# Side-chain swaps in a nanobody against an FMN reductase-like protein

The target was an NADPH-dependent FMN reductase-like domain-containing protein from Bacteroidota.

Target sequence: MSEIYTIVSGTNRPGSNTEKVARHYQQVLKSKNITPNFISLEGWKYVDKTPEFVQLESDMLVPATKFIFICPEYNGSIPGVLKLMFDISDYKKVWWGKKALLTGVATGRGGNLRGLEHLTSILHYLRVVVHPNKLPISLVHNLMHGSGDFHDAGTVKAIEMQVEEFIQF

Starting nanobody, numbered sequentially along the chain: EVQLVESGGGLVQPGGSLTLSCAASGFDSSRNYRAWYRQAPGKKRELVAGITSSGKTYYMDSVKGRFTISRDNAKNSVYLQMNSLRAEDTAVYYCATLIPVEGELHRVWGQGTLVTVSS

Predicted complex (target, then binder):
């Protein structure tokens, strides 16, 4: 059975470093001949299950076998909009039995450790198997060009190794 | 080229009725949600009604019981039947859909059709 990858950029803030990192993961998968689905929560303002969300759910969440979550830490946890996505989804159809890879994004030195553990706990409740290589990217604004391309070779290699491990997972 | 074209707008008296149509071209919309939004002068564009690919409908509270969304997949079209129209329904009405392109959903808008409810 072929794997279907869905990347989730887990913030609603426009122009975010989170989305730039998520686009890098998209390119890494594409370089390995995997074309993932890509969900950006940018500009998400709704708390209700709208017809738009129903289509997103059916097209990109339900068929996914593996998720990649790119997530900032807001107030010691995940962004509220990402929690809402979990809360309004049809959880058995979307989450049960799936696998996830987590990458935290932070401008501070803490690298999103609390957010990553909160997200892990949510996903385990939803019966998602979380890959153990959870990558916190601290001081992310120092590691990328303004375009969003990474210039830090160590970070590029860490992401490549993490993704390759997840492909085999 | 993906396009949505609205029609059926016009001037109508309070209590009257109109039917808006939206034809899609350049893709088969049978798997896509279809929606009507409206934008009154000085206001933000708001969702009026939506219909999923399976036919489930959604309406904003102020139009429930007055407006009906439907779809005809053979004609690649969606309709909004507007009954018991009120002055506050005056707006430009836009149809919209989401189209998957290379693994990502993109919103497509029509040009809009003006509905004016006035004596």
């Amino acid at each position: 059975m072929s794997e279907i990858y869905t990347i989730v950029s887990g913030t609603n803030r426009p122009g975010s470093n989170t989305e730039k990192v998520a686009r890098h993961y998209q390119q890494v998968l594409k370089s390995k001949n995997i074309t993932p689905n890509f969900i950006s929560l940018e500009g998400w303002k709704y708390v209700d299950k709208t017809p738009e969300f129903v289509q997103l759910e059916s097209d990109m969440l339900v068929p996914a076998t593996k998720f990649i979550f790119i997530c900032p830490e807001y107030n010691g946890s995940i962004p509220g909009v990402l929690k809402l996505m979990f809360d309004i989804s049809d959880y058995k159809k979307v989450w049960w039995g799936k696998k996830a890879l987590l990458t935290g994004v932070a401008t501070g030195r803490g690298g999103n450790l609390r957010g990553l553990e909160h997200l892990t706990s949510i996903l385990h409740y939803l019966r998602v198997v979380v890959h153990p290589n959870k990558l916190p990217i601290s001081l992310v604004h120092n590691l990328m060009h303004g375009s969003g391309d990474f210039h830090d070779a160590g970070t590029v290699k860490a992401i490549e190794m993490q993704v390759e491990e997840f492909i085999q997972f | 080229e993906v396009q949505l074209v609205e029609s059926g707008g016009g001037l109508v008296q309070p209590g009257g009725s109109l039917t808006l149509s939206c034809a899609a071209s350049g893709f088969d919309s049978s798997r896509n949600y279809r929606a009507w939004y409206r934008q009154a002068p000085g206001k933000k564009r708001e969702l009026v009604a939506g219909i999923t690919s399976s036919g489930k409908t959604y309406y904003m509270d102020s139009v429930k019981g007055r407006f009906t969304i439907s779809r005809d997949n053979a004609k690649n079209s969606v309709y909004l039947q507007m009954n018991s129209l009120r002055a506050e329904d005056t707006a430009v009405y836009y149809c919209a859909t989401l189209i998957p392109v290379e693994g990502e959903l993109h919103r497509v808008w029509g040009q809009g059709t003006l509905v004016t409810v006035s004596s």

Every structure and binding outcome described here was predicted by computation, not measured.

## Trial 1: Y58I

The CDR2 swap Y58I was computed to be neutral, so the starting design remained the baseline. Both tyrosine and isoleucine rested against target P51, which suggests that this contact did not require an aromatic ring.

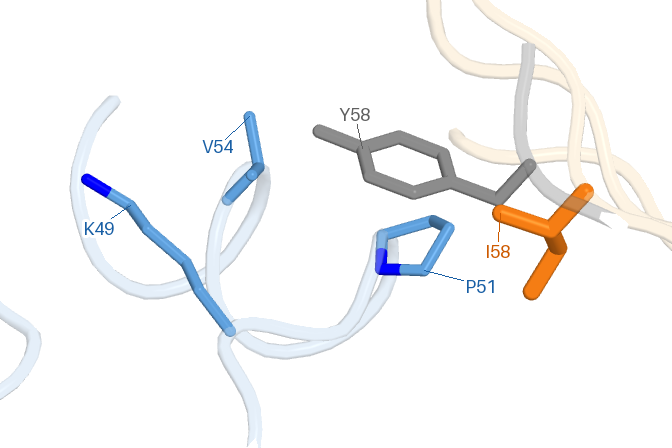
Y58I near target K49, P51 and V54, with the old side chain in gray, the new one in orange and target residues in blue. These views use one predicted model apiece and draw its polar contacts as dashes; the text follows the consensus of the predictions, so the two can differ.

## Trial 2: L105D

L105D, in CDR3, was expected to reduce affinity sharply and was discarded. The leucine had lain against target L56 and M60, whereas the aspartate variant could not be placed reliably on the target. The likely cause was the cost of stripping water from a charged group to set it on a hydrophobic patch.

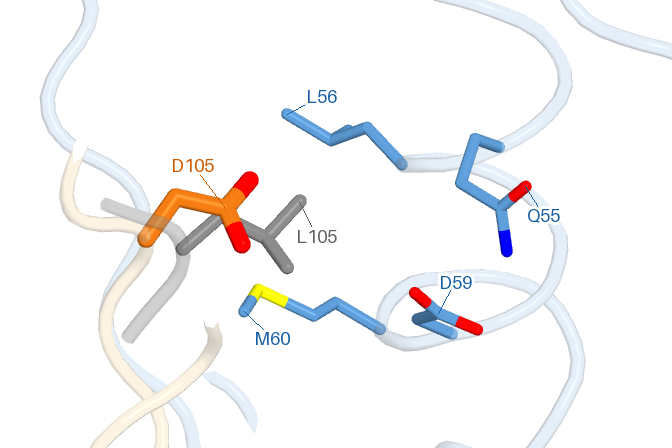
L105D with target Q55, L56, D59 and M60.

## Trial 3: E104R

Reversing a CDR3 charge with E104R was computed to be strongly unfavorable, and the baseline stood. The glutamate had formed a salt bridge with target R23 and leaned on target F38. With arginine, no dependable binding arrangement emerged, plausibly because attraction to R23 had turned into repulsion.

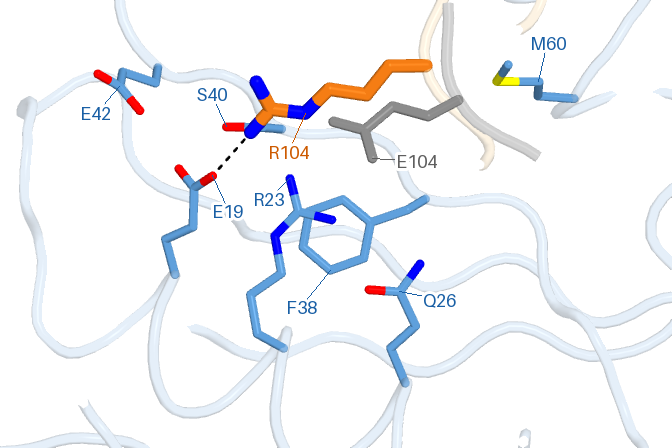
E104R among target residues including R23, Q26 and F38.

## Trial 4: P100K

The CDR3 swap P100K was expected to enhance affinity and became part of the baseline. Proline had only grazed target Q55. Lysine formed hydrogen bonds to target N37 and the backbone of target D59, and lay against target M60. Binder E104 also gained a hydrogen bond to target Q26. Lysine probably suited this spot because its hydrocarbon stem can cover a nonpolar surface while its amino group reaches polar partners.

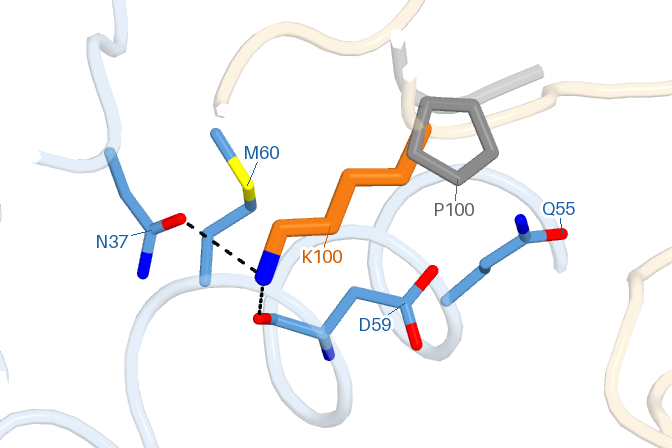
P100K with target N37, Q55, D59 and M60.

## Trial 5: R107D

Against the new baseline, R107D in CDR3 was computed to be unfavorable and was dropped. Arginine had made a salt bridge with target E52. Aspartate put a negative charge beside that glutamate, so lost attraction and added repulsion probably both contributed.

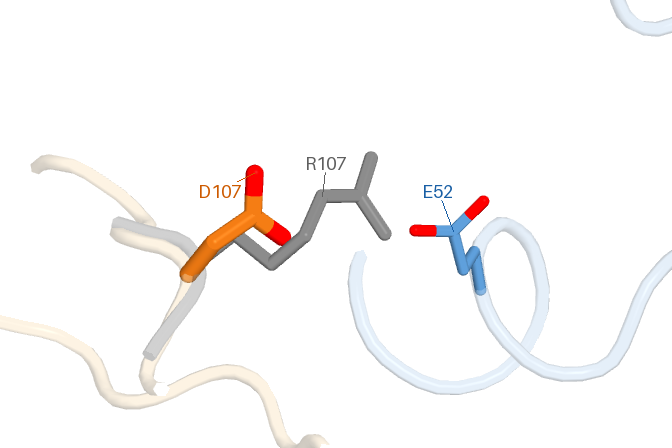
R107D beside target E52.

## Trial 6: T52W

Placing tryptophan in CDR2 through T52W was expected to reduce affinity, so threonine stayed. Both residues touched target P51 and V54. Binder L47 gained contact with P51, but binder L98 lost its backbone hydrogen bond to target Q55. The bulky ring may have shifted the nanobody at the expense of that bond.

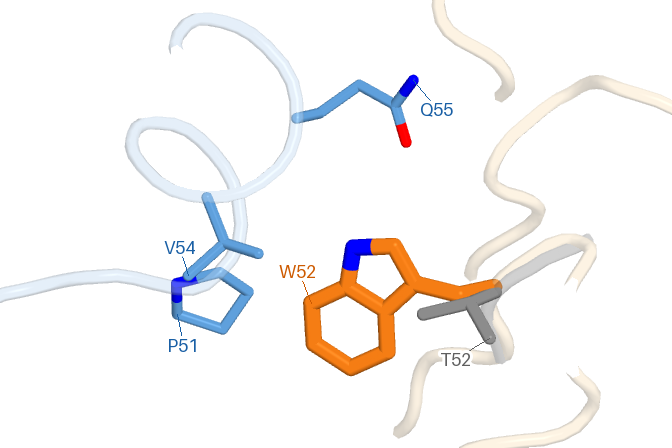
T52W with target P51, V54 and Q55, the old binder superimposed on the new pose.

## Trial 7: R107K

The conservative CDR3 swap R107K was computed to be favorable and joined P100K in the baseline. Lysine kept the salt bridge to target E52. Together with R107D, this pointed to a preference for positive charge here, although the contacts did not explain why lysine surpassed arginine.

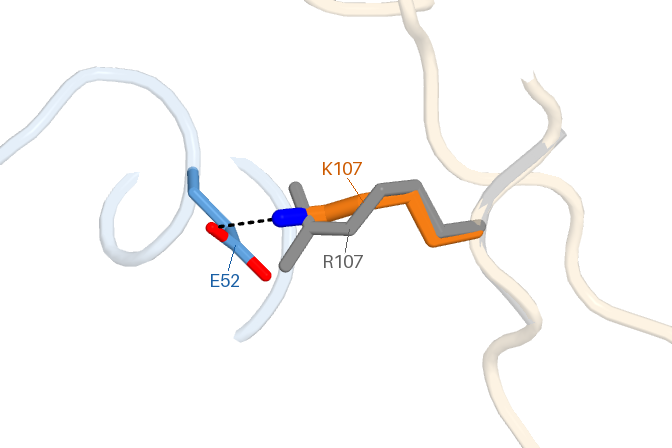
R107K beside target E52.

## Trial 8: Y33V

In CDR1, Y33V was expected to leave affinity about the same and was not adopted. Valine preserved the contacts with target P51, E52 and Q55, including the backbone hydrogen bond to Q55. The large ring thus appeared dispensable for these interactions.

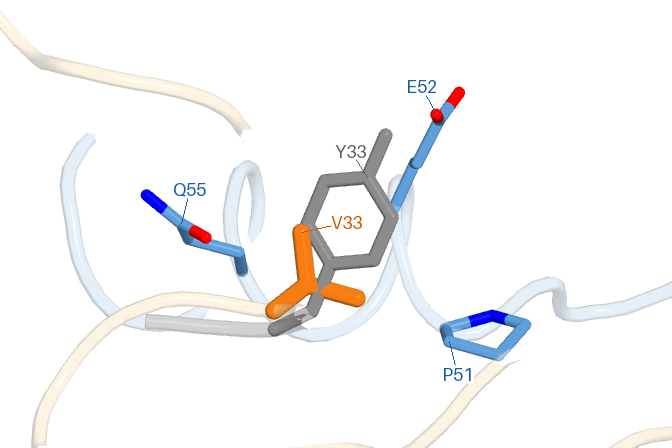
Y33V with target P51, E52 and Q55.

## Trial 9: Y33F

Removing only the hydroxyl, through Y33F, was computed to be unfavorable, and the baseline kept tyrosine. Phenylalanine still met target P51, E52 and Q55 and retained the backbone hydrogen bond. The contacts offered no reason why this close relative of tyrosine fared worse than valine had.

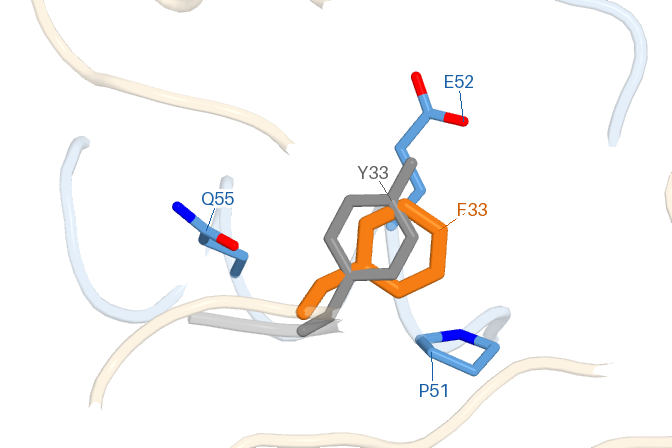
Y33F with target P51, E52 and Q55.

## Trial 10: L105Y

L105Y was expected to reduce affinity and was set aside. Tyrosine kept the CDR3 leucine's contacts with target L56 and M60, reached target D59, and formed hydrogen bonds to D59 and the backbone of target Q55.

The surroundings of Q55 changed as well. Binder S53 gained hydrogen bonds to it, but binder Y33 and L98 lost their backbone hydrogen bonds to it, and L98 no longer rested against it. The larger side chain apparently disturbed an arrangement worth more than the new bonds.

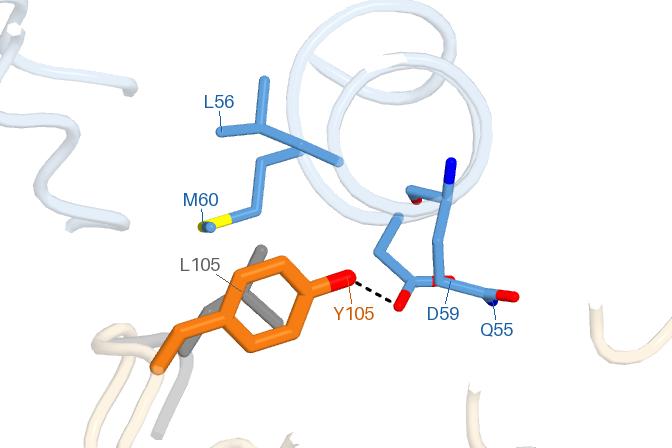
L105Y with target Q55, L56, D59 and M60.

## Trial 11: Y33A

Trimming the CDR1 tyrosine to a methyl group with Y33A was computed to be favorable, giving a baseline of Y33A/P100K/R107K. Alanine no longer pressed against target Q55 but kept the backbone hydrogen bond to it, along with contacts to target P51 and E52. Binder Y58 newly reached target D48. The small residue may have let the nanobody settle differently, though size alone could not account for the valine and phenylalanine results.

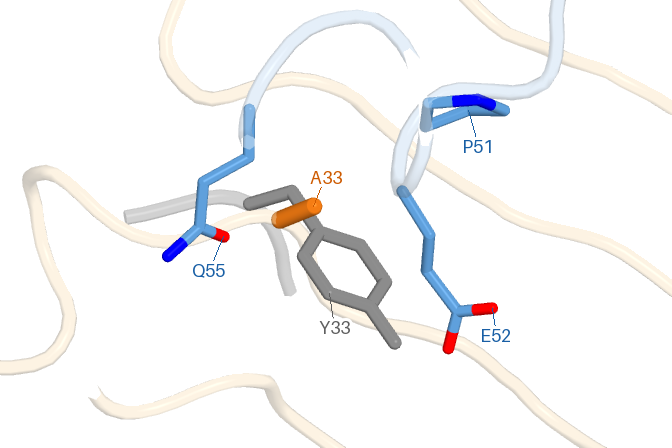
Y33A with target P51, E52 and Q55.

## Trial 12: L98Q

No clear change in affinity was expected from L98Q in CDR3, and leucine was retained. Glutamine kept the contact with target E52 and the backbone hydrogen bond to target Q55. It traded packing against Q55 for further hydrogen bonds to Q55 and the E52 backbone. These may only have repaid the lost packing and the cost of taking an amide out of water.

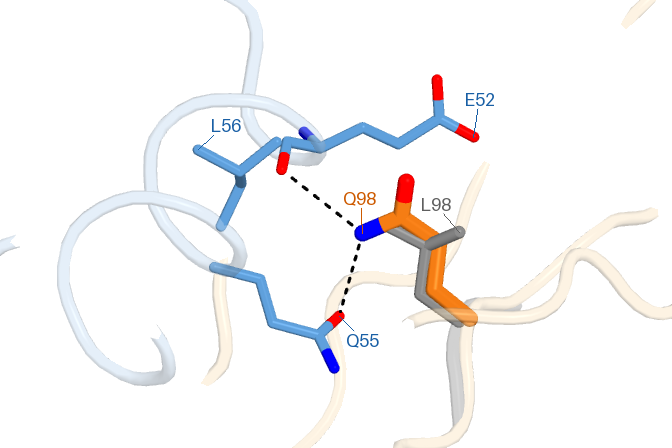
L98Q with target E52, Q55 and L56.

## Trial 13: T52I

The CDR2 swap T52I was computed to be unfavorable and was not kept. Isoleucine touched target P51 and V54 as threonine had, but binder Y58 lost its contact with target D48. As with tryptophan, a larger and less polar residue here seemed to unsettle contacts elsewhere.

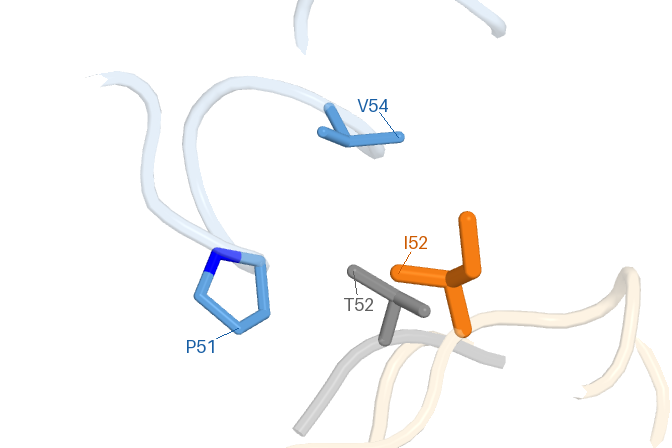
T52I with target P51 and V54.

## Trial 14: E104F

An aromatic replacement in CDR3, E104F, was expected to reduce affinity, leaving the baseline unchanged. Phenylalanine lay against target Q26 and F38 but could form neither the salt bridge to target R23 nor the hydrogen bond to Q26. Alongside E104R, this suggested that much of the glutamate's value lay in its carboxylate.

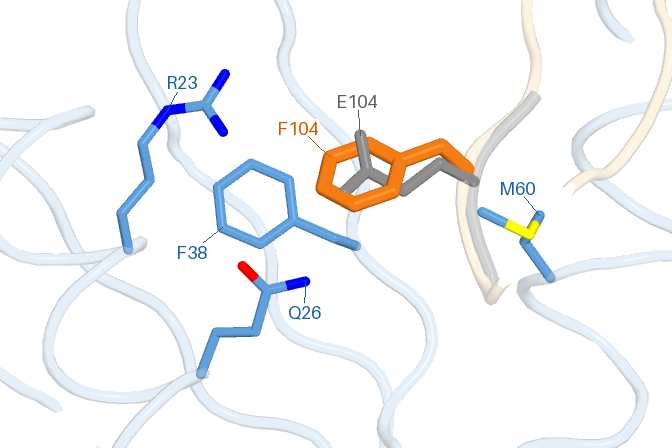
E104F with target R23, Q26, F38 and M60.

## Trial 15: A33I

Enlarging the CDR1 alanine with A33I was computed to be unfavorable, so alanine stayed. Isoleucine kept the contact with target P51 and the backbone hydrogen bond to target Q55, but leaned on Q55 instead of target E52. Binder Y58 also lost touch with target D48, consistent with the idea that alanine had allowed a better overall seating.

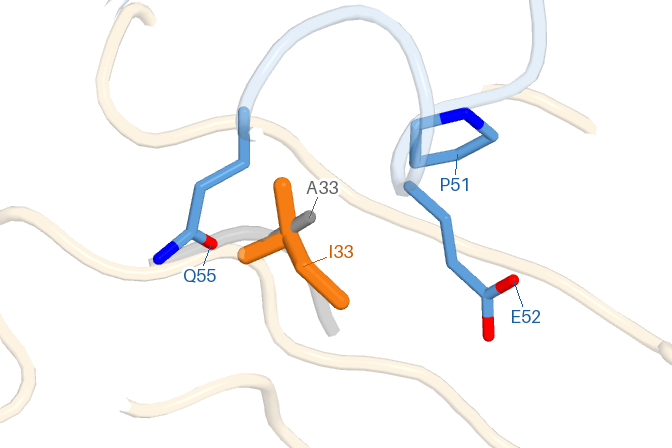
A33I with target P51, E52 and Q55.

## Trial 16: T52S

T52S was computed to be roughly neutral and was not carried forward. Threonine had sat against target P51 and V54, while serine only brushed P51. This CDR2 contact therefore seemed to contribute little, and staying small and polar may have mattered more.

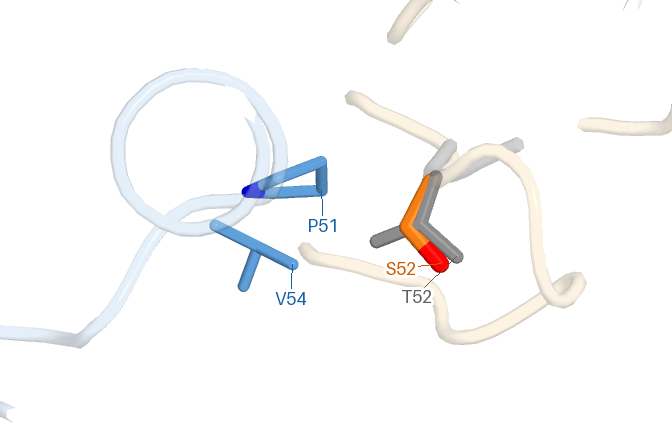
T52S with target P51 and V54.

## Trial 17: K56D

The CDR2 charge reversal K56D was expected to have little effect on affinity, and lysine remained. Both residues made only glancing contact with target P51. Unlike binder positions 104 and 107, this one had no salt bridge to lose, which probably explained its tolerance.

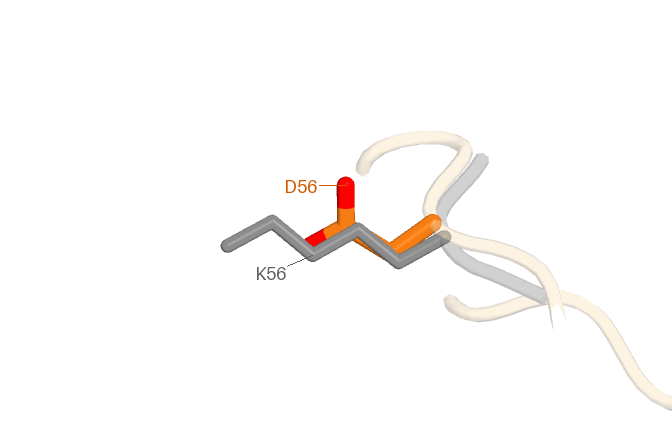
K56D, with no target residue close enough to be drawn.

## Trial 18: K56N

K56N was also computed to be neutral, and the baseline held. Asparagine, like lysine, scarcely reached target P51. Positive, negative and uncharged residues had all performed similarly, as would suit a position at the edge of the interface.

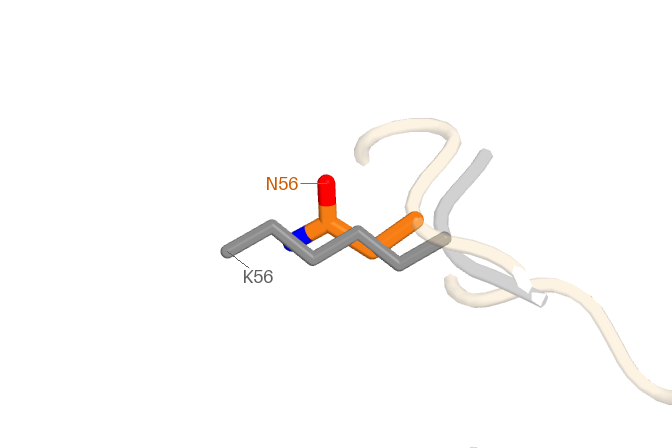
K56N, with no target residue near enough to appear.

## The final design: Y33A/P100K/R107K

The best design overall carried Y33A/P100K/R107K. Together, these swaps were expected to enhance affinity greatly over the start, and the interface was predicted with confidence.

Final sequence: EVQLVESGGGLVQPGGSLTLSCAASGFDSSRNARAWYRQAPGKKRELVAGITSSGKTYYMDSVKGRFTISRDNAKNSVYLQMNSLRAEDTAVYYCATLIKVEGELHKVWGQGTLVTVSS

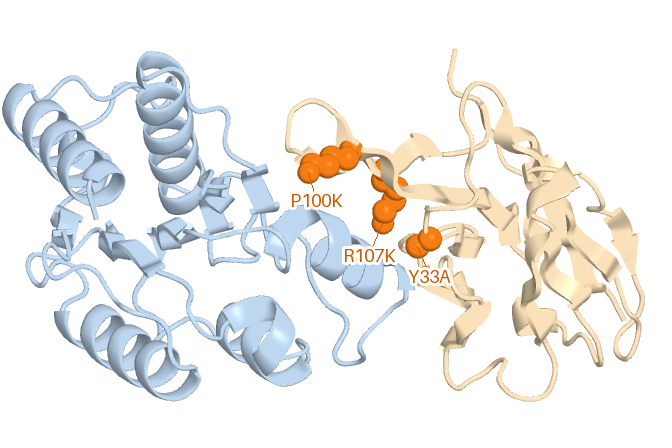
The whole final complex, with the target in pale blue, the binder in pale orange and the Y33A/P100K/R107K side chains as orange spheres.

## What this target wanted from a binder

The predictions favored an interface carried largely by CDR3. They preferred glutamate at binder position 104, facing target R23 and Q26, and a positive residue at 107, best of all lysine, facing target E52. Lysine at 100 reached target N37, D59 and M60, while leucine at 105 covered the hydrophobic target pair L56 and M60. Backbone hydrogen bonds linked binder G103 to target F38, and binder A33 and L98 to target Q55.

Around target P51, the predictions favored alanine at binder position 33 and a small polar residue, threonine or serine, at 52. The framework also took part, with binder Y37 hydrogen bonding to target E52 and binder L47 resting on target Y46 and T50. Binder positions 56, 58 and 98 tolerated the swaps tried.

The predictions disfavored losing the negative charge at binder position 104, placing an acidic residue at 105 or 107, and adding bulk to the final residues at 33, 52 or 105. Extra hydrogen bonds brought no predicted gain when they came at the expense of existing contacts with target Q55.